# Fitting an antibody Fv to a bacterial HxlR-type protein

A protein surface that mixes oily side chains with charges of both signs poses a problem of fit. A binder gains by covering the nonpolar groups, but each charge it buries loses water and needs a polar partner in return. The target here, a bacterial HTH hxlR-type domain-containing protein, presents such a surface across its helices and loops. Every structure and binding effect described below is computed, and none has been measured.

Target sequence: MVAKVEHRNRTGCPVACALDIIGDHWTLLIIRNLMFLGLHEYKEMLETEEQISSNILTLRLKMLQEAGLIASASHPESKRRKLYYLTPTGKDLIHVLVPLVLWSRRNLREHLRIPKDIDHLLETDPQAFLQETLQRLSDWERINLKTLQ

Starting Fv: VH: DVQLQESGPSLVKPSQTLSLTCSVTGDSIENLFLSWIRKFPGNRLEYMGYVLNKGKNDYNPSLKSRISITRDTSKNQYYLDLNSVTTEDTATYYCANISLEYWGQGTLVTVSA VL: DIVLTQSPATLSVTPGNSVSLSCRASQSLYYFMHWYQQKSHESPRLLIKYEFTRVSGIPSRFRGRGRGTRFRLSINSVETEDFGMYFCQQSMDDPSTFGGGTKLEIK

Computed backbone of the complex, before any changes:
């Protein structure tokens, strides 16, 4: 099936094709919320320090679902609410985001606030940070999604 | 296995400097960064601070004017200095790694005239 | 500073029964919440890191859960070795802070 992104085959450049999906400043922050902050609900994402608008968040969540990077399930305590989570393709973006974090640590250090245990792990063993993050995502899914309705 | 052990005086007089050493075995402190934590009578725990790379430190603001954490890689040791102590600094002092998974045994320091 | 409020202060239980300990934070910690056990004359022992992840060697009867600013540590079928102090700790913001503790004692 052909991808729904209209720009997919425009140039064939891997960077350009990736940017057609993740190339705005909100899309990767939403991925960051799911991947690194454990935020899975719409309301939680609205309340982050970056103060994303509801209009932008709604549009970006829809686009990310249509791109197959996130999925949703019914909230176990309220059928009106959804839990958003990364698909395997969405989790694969950790290999983009961890290098991005490391680049920021090297080049933008004075602007960063990172929890000290995470900052230390990124300094000494970023591959361990990556693996522990993937494990936490898997464990969260096992706890919250075992009844994939 | 990584082991941490605190050492220093058990009694310090008010207004003096409390000086403690954390000795590390089983890993080099070039790869292992430590924190200091203390537990007051009555079971209240307080995170005191840590130091990372050259000149980078993060001290509890309540202690910032009085605390210094240093290290000596050749001796594989961390040091805590707490200046101008009062009886309210009486506590059990621990060193631990930065994720607080490995703790020393703790050393009780009493501040009394 | 992020304030952590633990309740109850003391919890009396007969071995074999299950208990739940609470920790409330003054602001969202995401999942940067950890649980420690401390027995008399011992150092704190990390039980659960990052909300729900048991540290290696911790029995499965210990389970962590969290929601926003509210976190719980459950102990199913308490054993005599479980009695002691329990502390929650946050690593979300500096300085790191601890709760006031819950004493788990034999009923």
């Amino acid at each position: 099936m052909v991808a729904k992104v209209e720009h997919r085959n425009r140039t064939g450049c891997p960077v350009a094709c990736a940017l057609d999906i993740i190339g705005d400043h909100w899309t990767l922050l939403i991925i960051r919320n799911l991947m690194f902050l454990g935020l899975h609900e719409y309301k939680e994402m609205l309340e982050t320090e970056e103060q994303i608008s509801s209009n932008i968040l709604t549009l970006r969540l829809k686009m990310l679902q249509e791109a197959g990077l996130i999925a949703s399930a019914s909230h176990p305590e309220s059928k009106r609410r959804k839990l958003y989570y990364l698909t395997p393709t969405g989790k694969d973006l950790i290999h983009v985001l961890v290098p991005l974090v490391l680049w920021s640590r090297r080049n933008l250090r004075e602007h960063l606030r990172i929890p000290k245990d995470i900052d230390h792990l990124l300094e000494t063993d970023p591959q361990a940070f990556l693996q522990e993050t993937l494990q936490r995502l898997s464990d969260w899914e096992r706890i919250n999604l075992k009844t994939l309705q | 296995d990584v082991q941490l052990q605190e050492s220093g005086p058990s009694l310090v007089k008010p207004s003096q400097t409390l000086s403690l050493t954390c000795s590390v075995t089983g890993d080099s402190i070039e790869n292992l960064f430590l924190s200091w934590i203390r537990k007051f009578p009555g079971n209240r725990l307080e995170y005191m601070g840590y130091v990372l790379n050259k000149g980078k430190n993060d001290y509890n603001p309540s202690l910032k004017s009085r605390i210094s954490i240093t290290r000596d890689t050749s001796k594989n040791q961390y040091y805590l200095d707490l200046n101008s102590v009062t009886t309210e600094d009486t506590a059990t002092y621990y060193c631990a790694n930065i994720s607080l998974e490995y703790w020393g045994q703790g050393t009780l320091v009493t501040v009394s005239a | 500073d992020i304030v952590l409020t633990q309740s109850p202060a003391t919890l009396s239980v007969t071995p074999g029964n299950s208990v739940s300990l609470s920790c409330r934070a003054s602001q969202s910690l995401y999942y940067f919440m950890h649980w420690y056990q401390q027995k008399s004359h011992e150092s704190p022992r990390l039980l659960i890191k990052y909300e729900f992840t048991r540290v290696s060697g911790i029995p499965s009867r210990f389970r962590g859960r969290g929601r926003g600013t509210r976190f719980r540590l459950s102990i199913n079928s308490v054993e005599t070795e479980d009695f002691g102090m329990y502390f929650c700790q946050q690593s979300m913001d500096d300085p790191s802070t601890f709760g006031g503790g819950t004493k788990l004692e034999i009923k």

Binder residues are labelled VH or VL, and numbering runs sequentially along each chain rather than following an antibody scheme. Each design is built from and compared with the working design, the best one so far, which at first is the starting Fv.

Design 1. The edit is VH F33L, in CDR-H1, where the phenylalanine rests against target H120. This design is predicted to bind better and becomes the working design. Leucine keeps the contact with H120, although VH I98 loses its own for now. An aromatic ring is evidently not required, and a smaller aliphatic group may fit more easily beside the histidine.

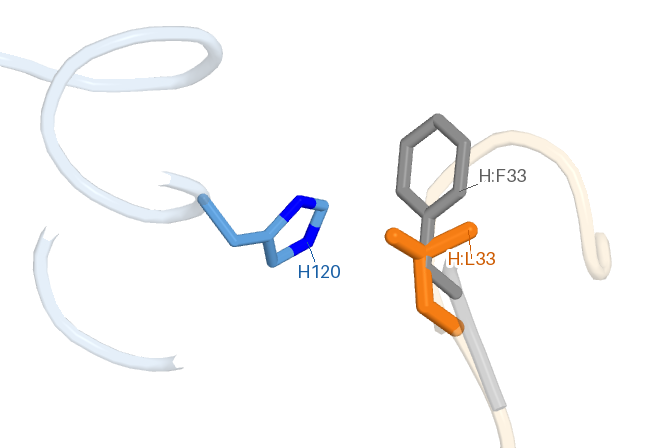
VH F33L beside target H120, with the old side chain in gray, the new one in orange and target residues in blue. Here and below, any dashes link polar atoms that lie close in one sampled model; the description keeps to bonds found in a majority of the models.

Design 2. The edits are VH S99H + VL Y31E + VL Y50F. VH S99 grazes target D117. VL Y31 lies against target F36, L37 and R136 and hydrogen-bonds to the F36 backbone, while VL Y50 hydrogen-bonds to target D117 and touches I118. The combination is predicted to weaken binding greatly and is dropped. No reliable bound structure emerges. Removing the hydroxyl that serves D117 and placing a charge beside nonpolar residues are both plausible costs, but they cannot be separated.

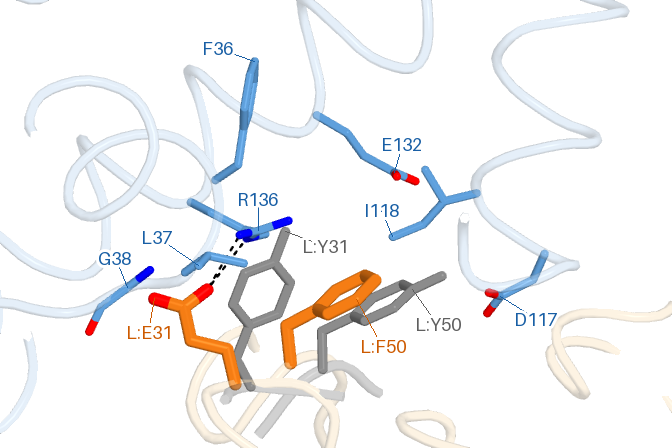
VL Y31E and VL Y50F, with target F36, L37, D117, I118 and R136.

Design 3. VL M92L changes a CDR-L3 methionine that only brushes target P115. The edit is predicted to improve binding and joins the working design. Leucine touches P115 just as lightly, so the contacts do not explain the gain. A branched, less flexible side chain may support the loop better.

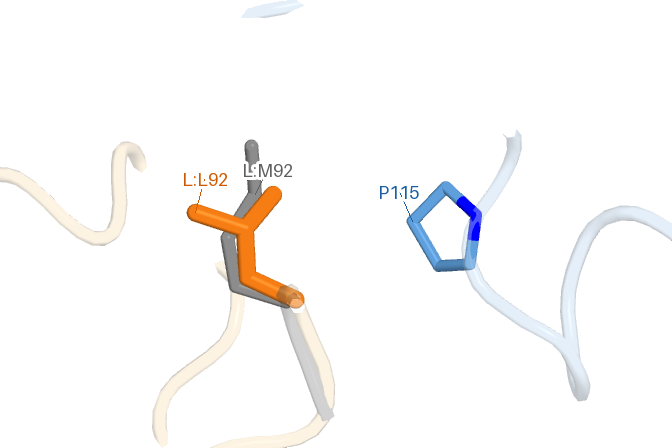
VL M92L near target P115.

Design 4. VL T53V replaces a CDR-L2 threonine that has no lasting contact with the target. This edit is expected to hurt and is not kept. Valine now meets target R136, and VL Y31 picks up target G38, so added contacts need not be favorable. Valine has nearly the shape of threonine but lacks its hydroxyl, which may matter beside charged target residues.

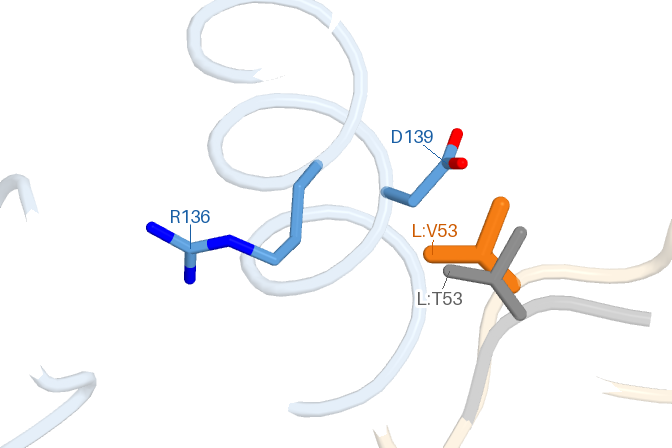
VL T53V with target R136 and D139.

Design 5. The edits are VH L33A + VH I98Q + VL S91Y. VH L33 touches target H120, VH I98 in CDR-H3 touches target K116 and H120, and VL S91 skims target P115 and D117. Binding is predicted to be far worse, and the working design stands. The complex cannot be modelled with confidence. Stripping nonpolar surface from around H120 could be responsible, as could crowding a tyrosine into the space of a serine.

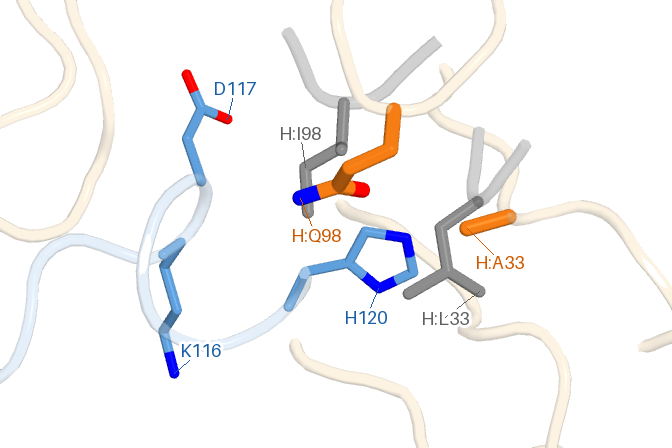
VH I98Q and VH L33A, with target K116, D117 and H120.

Design 6. VH N53S alters a CDR-H2 asparagine that makes no steady contact with the target. Predicted binding is about the same, and the edit is not carried forward. Serine finds no partner either, as is reasonable for an exchange of small polar residues outside the contact surface.

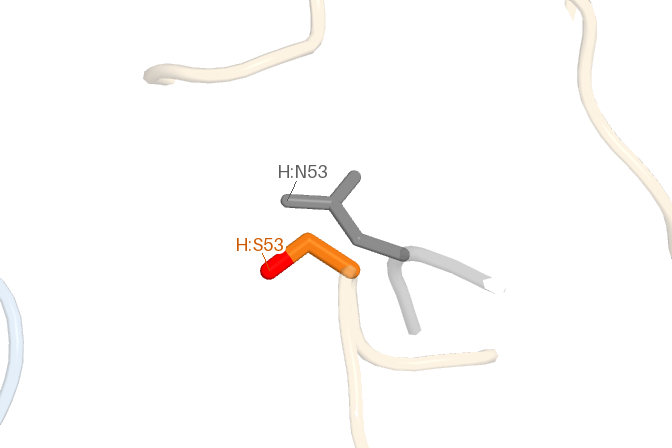
VH N53S, with no target residue near enough to be drawn.

Design 7. VL F32N replaces a CDR-L1 ring that lies against target P115 and I118. The edit is predicted to leave binding essentially unchanged, so phenylalanine stays. Asparagine only grazes those residues. Meanwhile VL Y31 trades its hydrogen bond to the target F36 backbone for one to H40 and gains contact with G38. Either this rearrangement offsets the lost packing, or the ring contributes little.

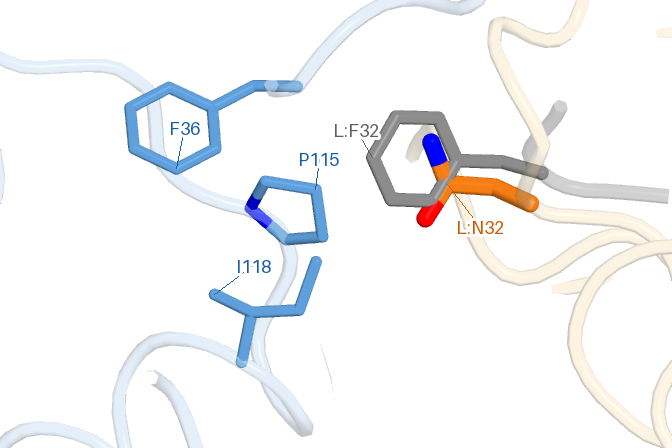
VL F32N with target F36, P115 and I118.

Design 8. VL L92G removes the side chain of a leucine in slight contact with target P115. This is predicted to impair binding severely, and leucine is retained. The faint contact persists with glycine, so again it explains little. Taken with the methionine and leucine results, the loss suggests a structural role: a nonpolar side chain may brace CDR-L3, whereas glycine leaves a gap and loosens the backbone.

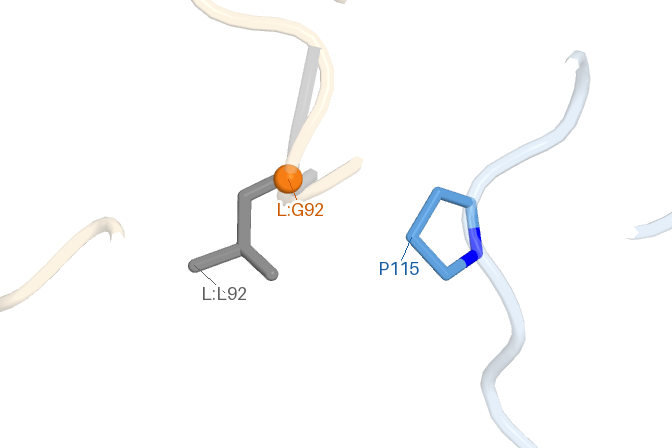
VL L92G near target P115.

Design 9. VL Y31V changes the CDR-L1 tyrosine that touches target F36, L37 and R136 and hydrogen-bonds to R136 and the F36 backbone. The edit is predicted to strengthen binding and enters the working design. Valine sits against target L37, and the two residues form a backbone-to-backbone hydrogen bond. The tyrosine's hydrogen bonds are gone, and VL F32 loses target I118. The smaller side chain probably lets the main chains pair, which appears to be worth more than those losses.

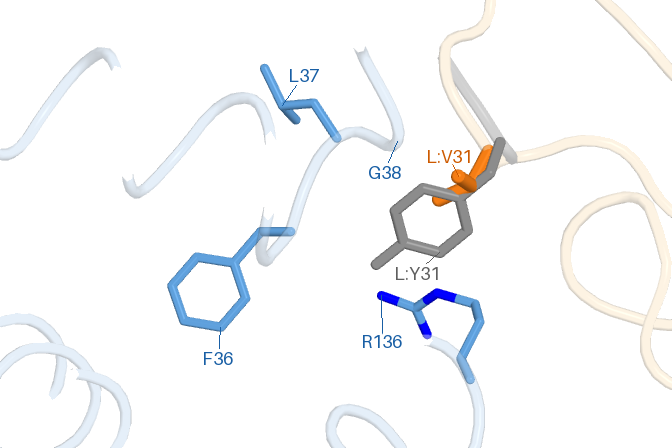
VL Y31V with target F36, L37, G38 and R136.

Design 10. The edits are VH L33H + VL T53Y + VL D94E. VH L33 touches target H120, VL T53 now brushes target R136 and D139, and VL D94 forms a salt bridge with target K116. Together they are expected to hurt a great deal, and none is kept. No dependable binding pose is found. Possible causes include a more polar neighbor for H120, excess bulk in CDR-L2, and a carboxylate held too far out for its lysine partner.

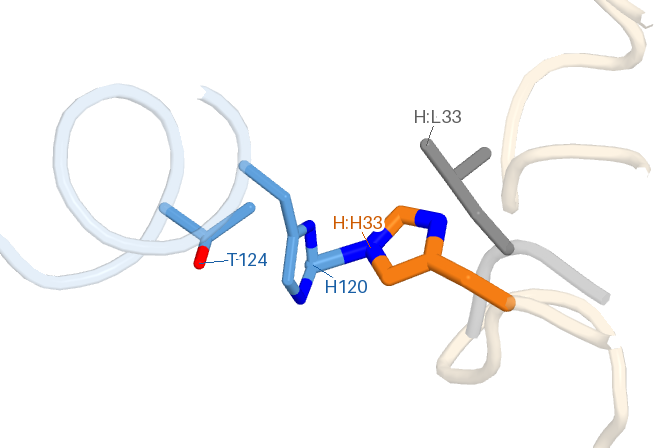
VH L33H with target H120 and T124.

Design 11. The edits are VH L33T + VH Y50F + VL Y30D. The original residues lie against target H120, target K116, and target L37 and L39, respectively. This design is predicted to bind much worse and is discarded. Its placement on the target is too uncertain for contacts to be read. Aspartate is a poor chemical match for leucines, though the VH edits may share the blame.

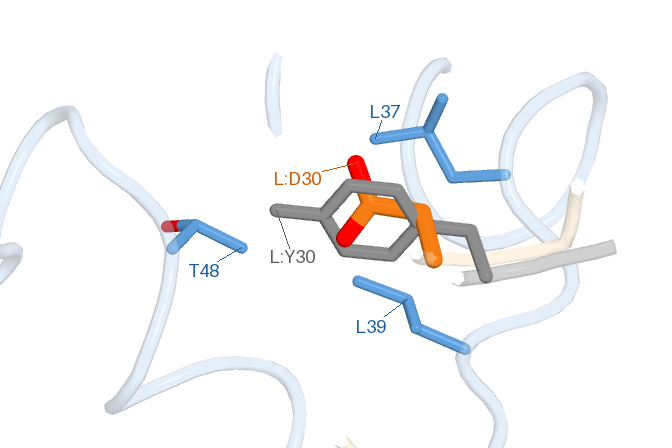
VL Y30D with target L37, L39 and T48.

Design 12. VH I98Y replaces the CDR-H3 isoleucine that now touches target K116, D117 and H120. The edit is predicted to weaken binding, so isoleucine remains. Tyrosine keeps K116 and D117 but misses H120. That loss may not be the whole cause, since design 1 tolerated it. A long, flat ring may simply fit this space less well than a compact branched chain.

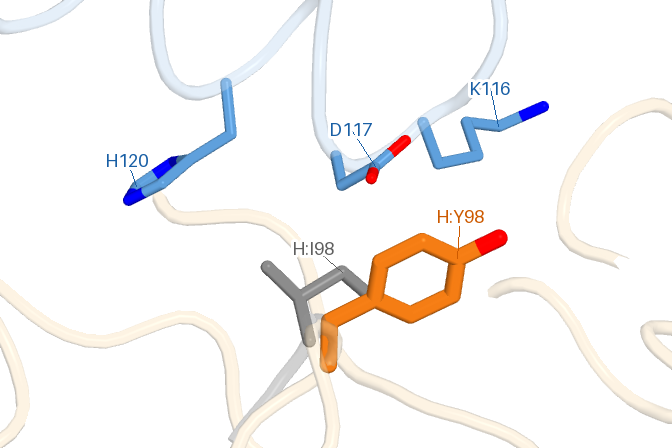
VH I98Y with target K116, D117 and H120.

Design 13. The edits are VH L52D + VH K54H + VL F52V. Neither VH residue, both in CDR-H2, has a steady target contact, while VL F52 in CDR-L2 spreads over target R136, D139, W140 and I143. The set is predicted to improve binding, and all three edits pass into the working design. VH D52 stays clear of the target, VH H54 grazes target E123, and VL V52 keeps only I143. Nearby, VL V31 gains target R136 and VL T53 hydrogen-bonds to target D139. Removing the ring may let these neighbors settle closer, but no single edit can be credited.

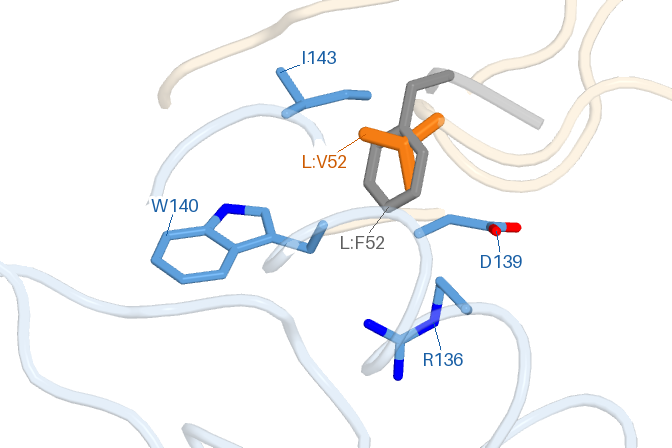
VL F52V with target R136, D139, W140 and I143.

Design 14. VH I98Y is applied to the updated working design, where the isoleucine still touches target K116, D117 and H120. Once more it is predicted to impair binding and is left out. Tyrosine again misses H120. VH N31 also loses a backbone hydrogen bond to target H120, and VH Y47 loses target K116. New contacts from VH N53 to target H120, VL F32 to target I118 and VL V52 to target R136 apparently do not compensate. A penalty in both backgrounds supports the idea of a poor local fit.

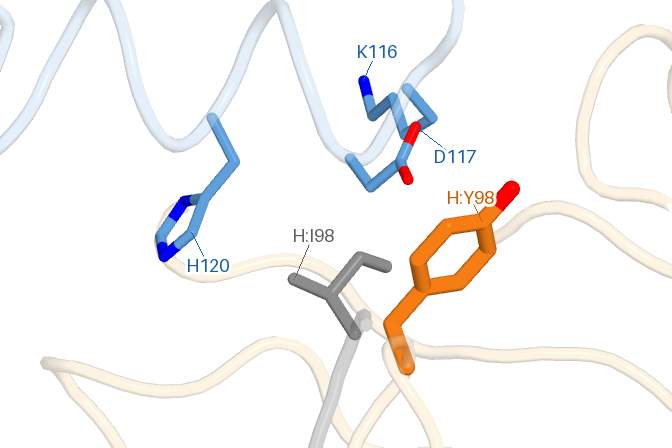
VH I98Y in the updated background, with target K116, D117 and H120.

Design 15. VL Y30V shortens the CDR-L1 residue that covers target L37 and L39. Predicted binding is much weaker, and tyrosine is retained. Valine touches the same leucines but probably buries less of their surface. VL R54 also comes close to target R142, bringing positive charges together. An exchange that is expected to help at VL 31 therefore does not transfer to its neighbor.

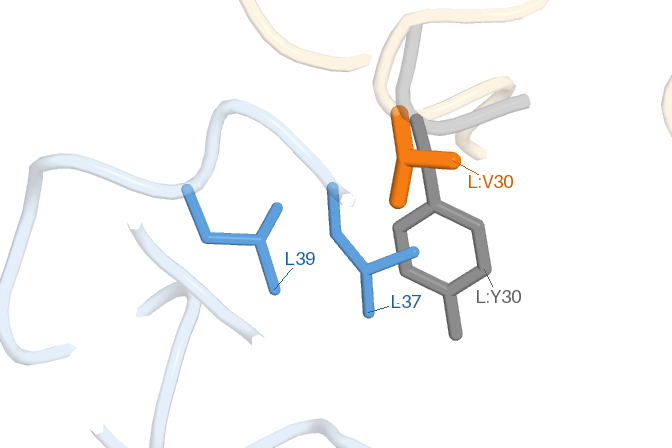
VL Y30V with target L37 and L39.

Design 16. The edits are VL Y30W + VL F32K + VL L92N. VL Y30 covers target L37 and L39, VL F32 rests on target P115, and VL L92 brushes the same proline. The combination is predicted to weaken binding sharply and is not adopted. Tryptophan keeps both leucines, lysine reaches P115 and I118, and asparagine still grazes P115, so lost contacts are not the explanation. A charge against nonpolar residues, weaker support for CDR-L3 or an oversized ring could each contribute.

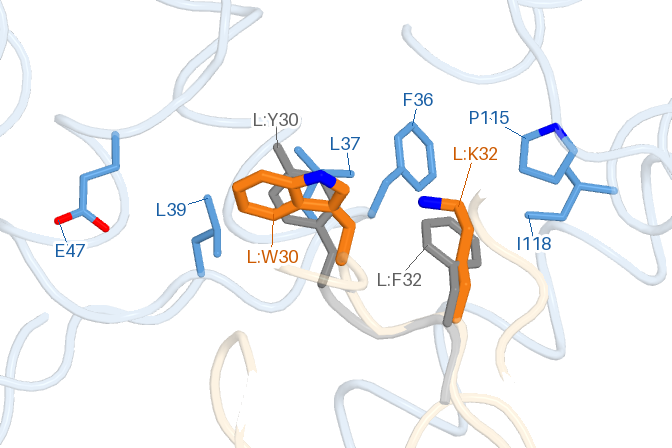
VL Y30W and VL F32K, with target L37, L39, P115 and I118.

Design 17. The edits are VH I98K + VL Y50W + VL S91V. VH I98 touches target K116, D117 and H120. VL Y50 hydrogen-bonds to target D117 and touches I118, and VL S91 skims target P115 and D117. This design is predicted to bind far worse, leaving the working design unchanged. Lysine forms a salt bridge with D117 but gives up K116 and H120. Tryptophan keeps I118, adds target R136 and hydrogen-bonds to target E132 instead of D117, while valine makes the same light contacts as serine. Elsewhere, VH D58 forms a salt bridge with K116 and VL F32 regains I118, but VH N31 loses its hydrogen bond to H120 and VH Y47 loses K116. The new ion pairs may not repay the cost of shedding water and disturbing the original fit, although the edits cannot be judged separately.

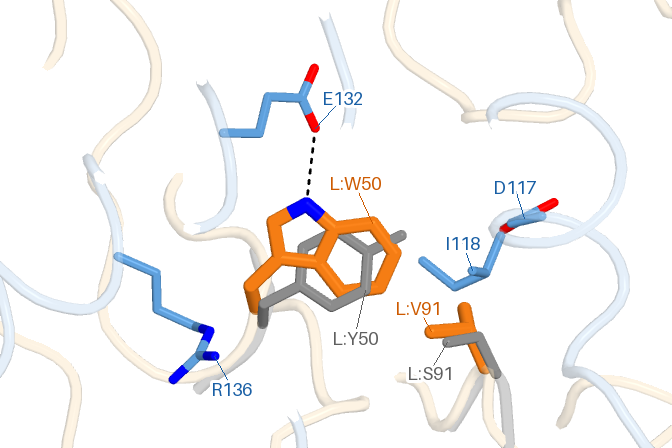
VL Y50W and VL S91V, with target D117, I118, E132 and R136.

The best design overall is design 13, which carries VH F33L + VH L52D + VH K54H + VL Y31V + VL F52V + VL M92L. It is predicted to bind far better than the starting Fv, and its interface is modelled with confidence.

Final Fv: VH: DVQLQESGPSLVKPSQTLSLTCSVTGDSIENLLLSWIRKFPGNRLEYMGYVDNHGKNDYNPSLKSRISITRDTSKNQYYLDLNSVTTEDTATYYCANISLEYWGQGTLVTVSA VL: DIVLTQSPATLSVTPGNSVSLSCRASQSLYVFMHWYQQKSHESPRLLIKYEVTRVSGIPSRFRGRGRGTRFRLSINSVETEDFGMYFCQQSLDDPSTFGGGTKLEIK

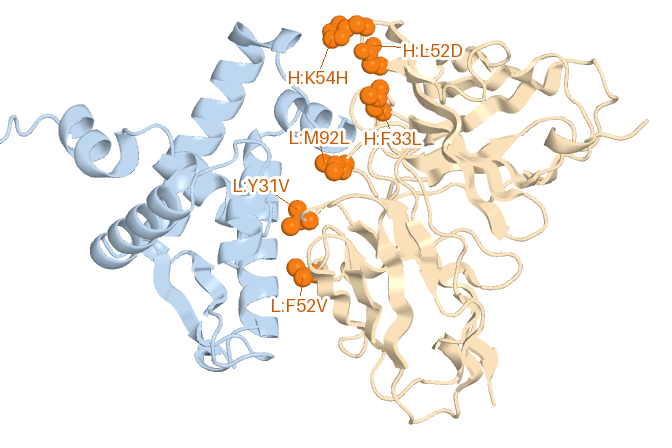
The final complex, with the target in pale blue, the binder in pale orange and the side chains that differ from the start as orange spheres.

On the target stretch from P115 to H120, the predictions favor compact nonpolar side chains combined with well-placed polar partners. Leucine at VH 33 and isoleucine at VH 98 meet target H120, which also forms a hydrogen bond with the VH N31 backbone. Target K116 lies against VH Y47, Y50 and I98 and pairs with VL D94, while target D117 hydrogen-bonds to VL Y50. These tyrosines and the aspartate are never edited alone, so their individual worth is uncertain. Near target P115, leucine is preferred at VL 92, probably as loop support, whereas VL 32 accepts phenylalanine or asparagine.

Around target L37 and L39, the predictions favor tyrosine at VL 30 beside a small valine at VL 31 that allows backbone pairing. Along the helix bearing target R136, D139 and I143, they favor the threonine hydroxyl at VL 53 and, on the evidence of a combined edit, valine at VL 52. At the edge of the site, framework VL R67 pairs with target E41 but also lies near the like charge of target R81.

The predictions argue against tyrosine at VH 98, glycine at VL 92 and valine at VL 30 or VL 53. Less directly, they discourage charged side chains against the target's nonpolar patches. Throughout, they favor side chains suited in size and polarity to their own position over those that merely add contacts.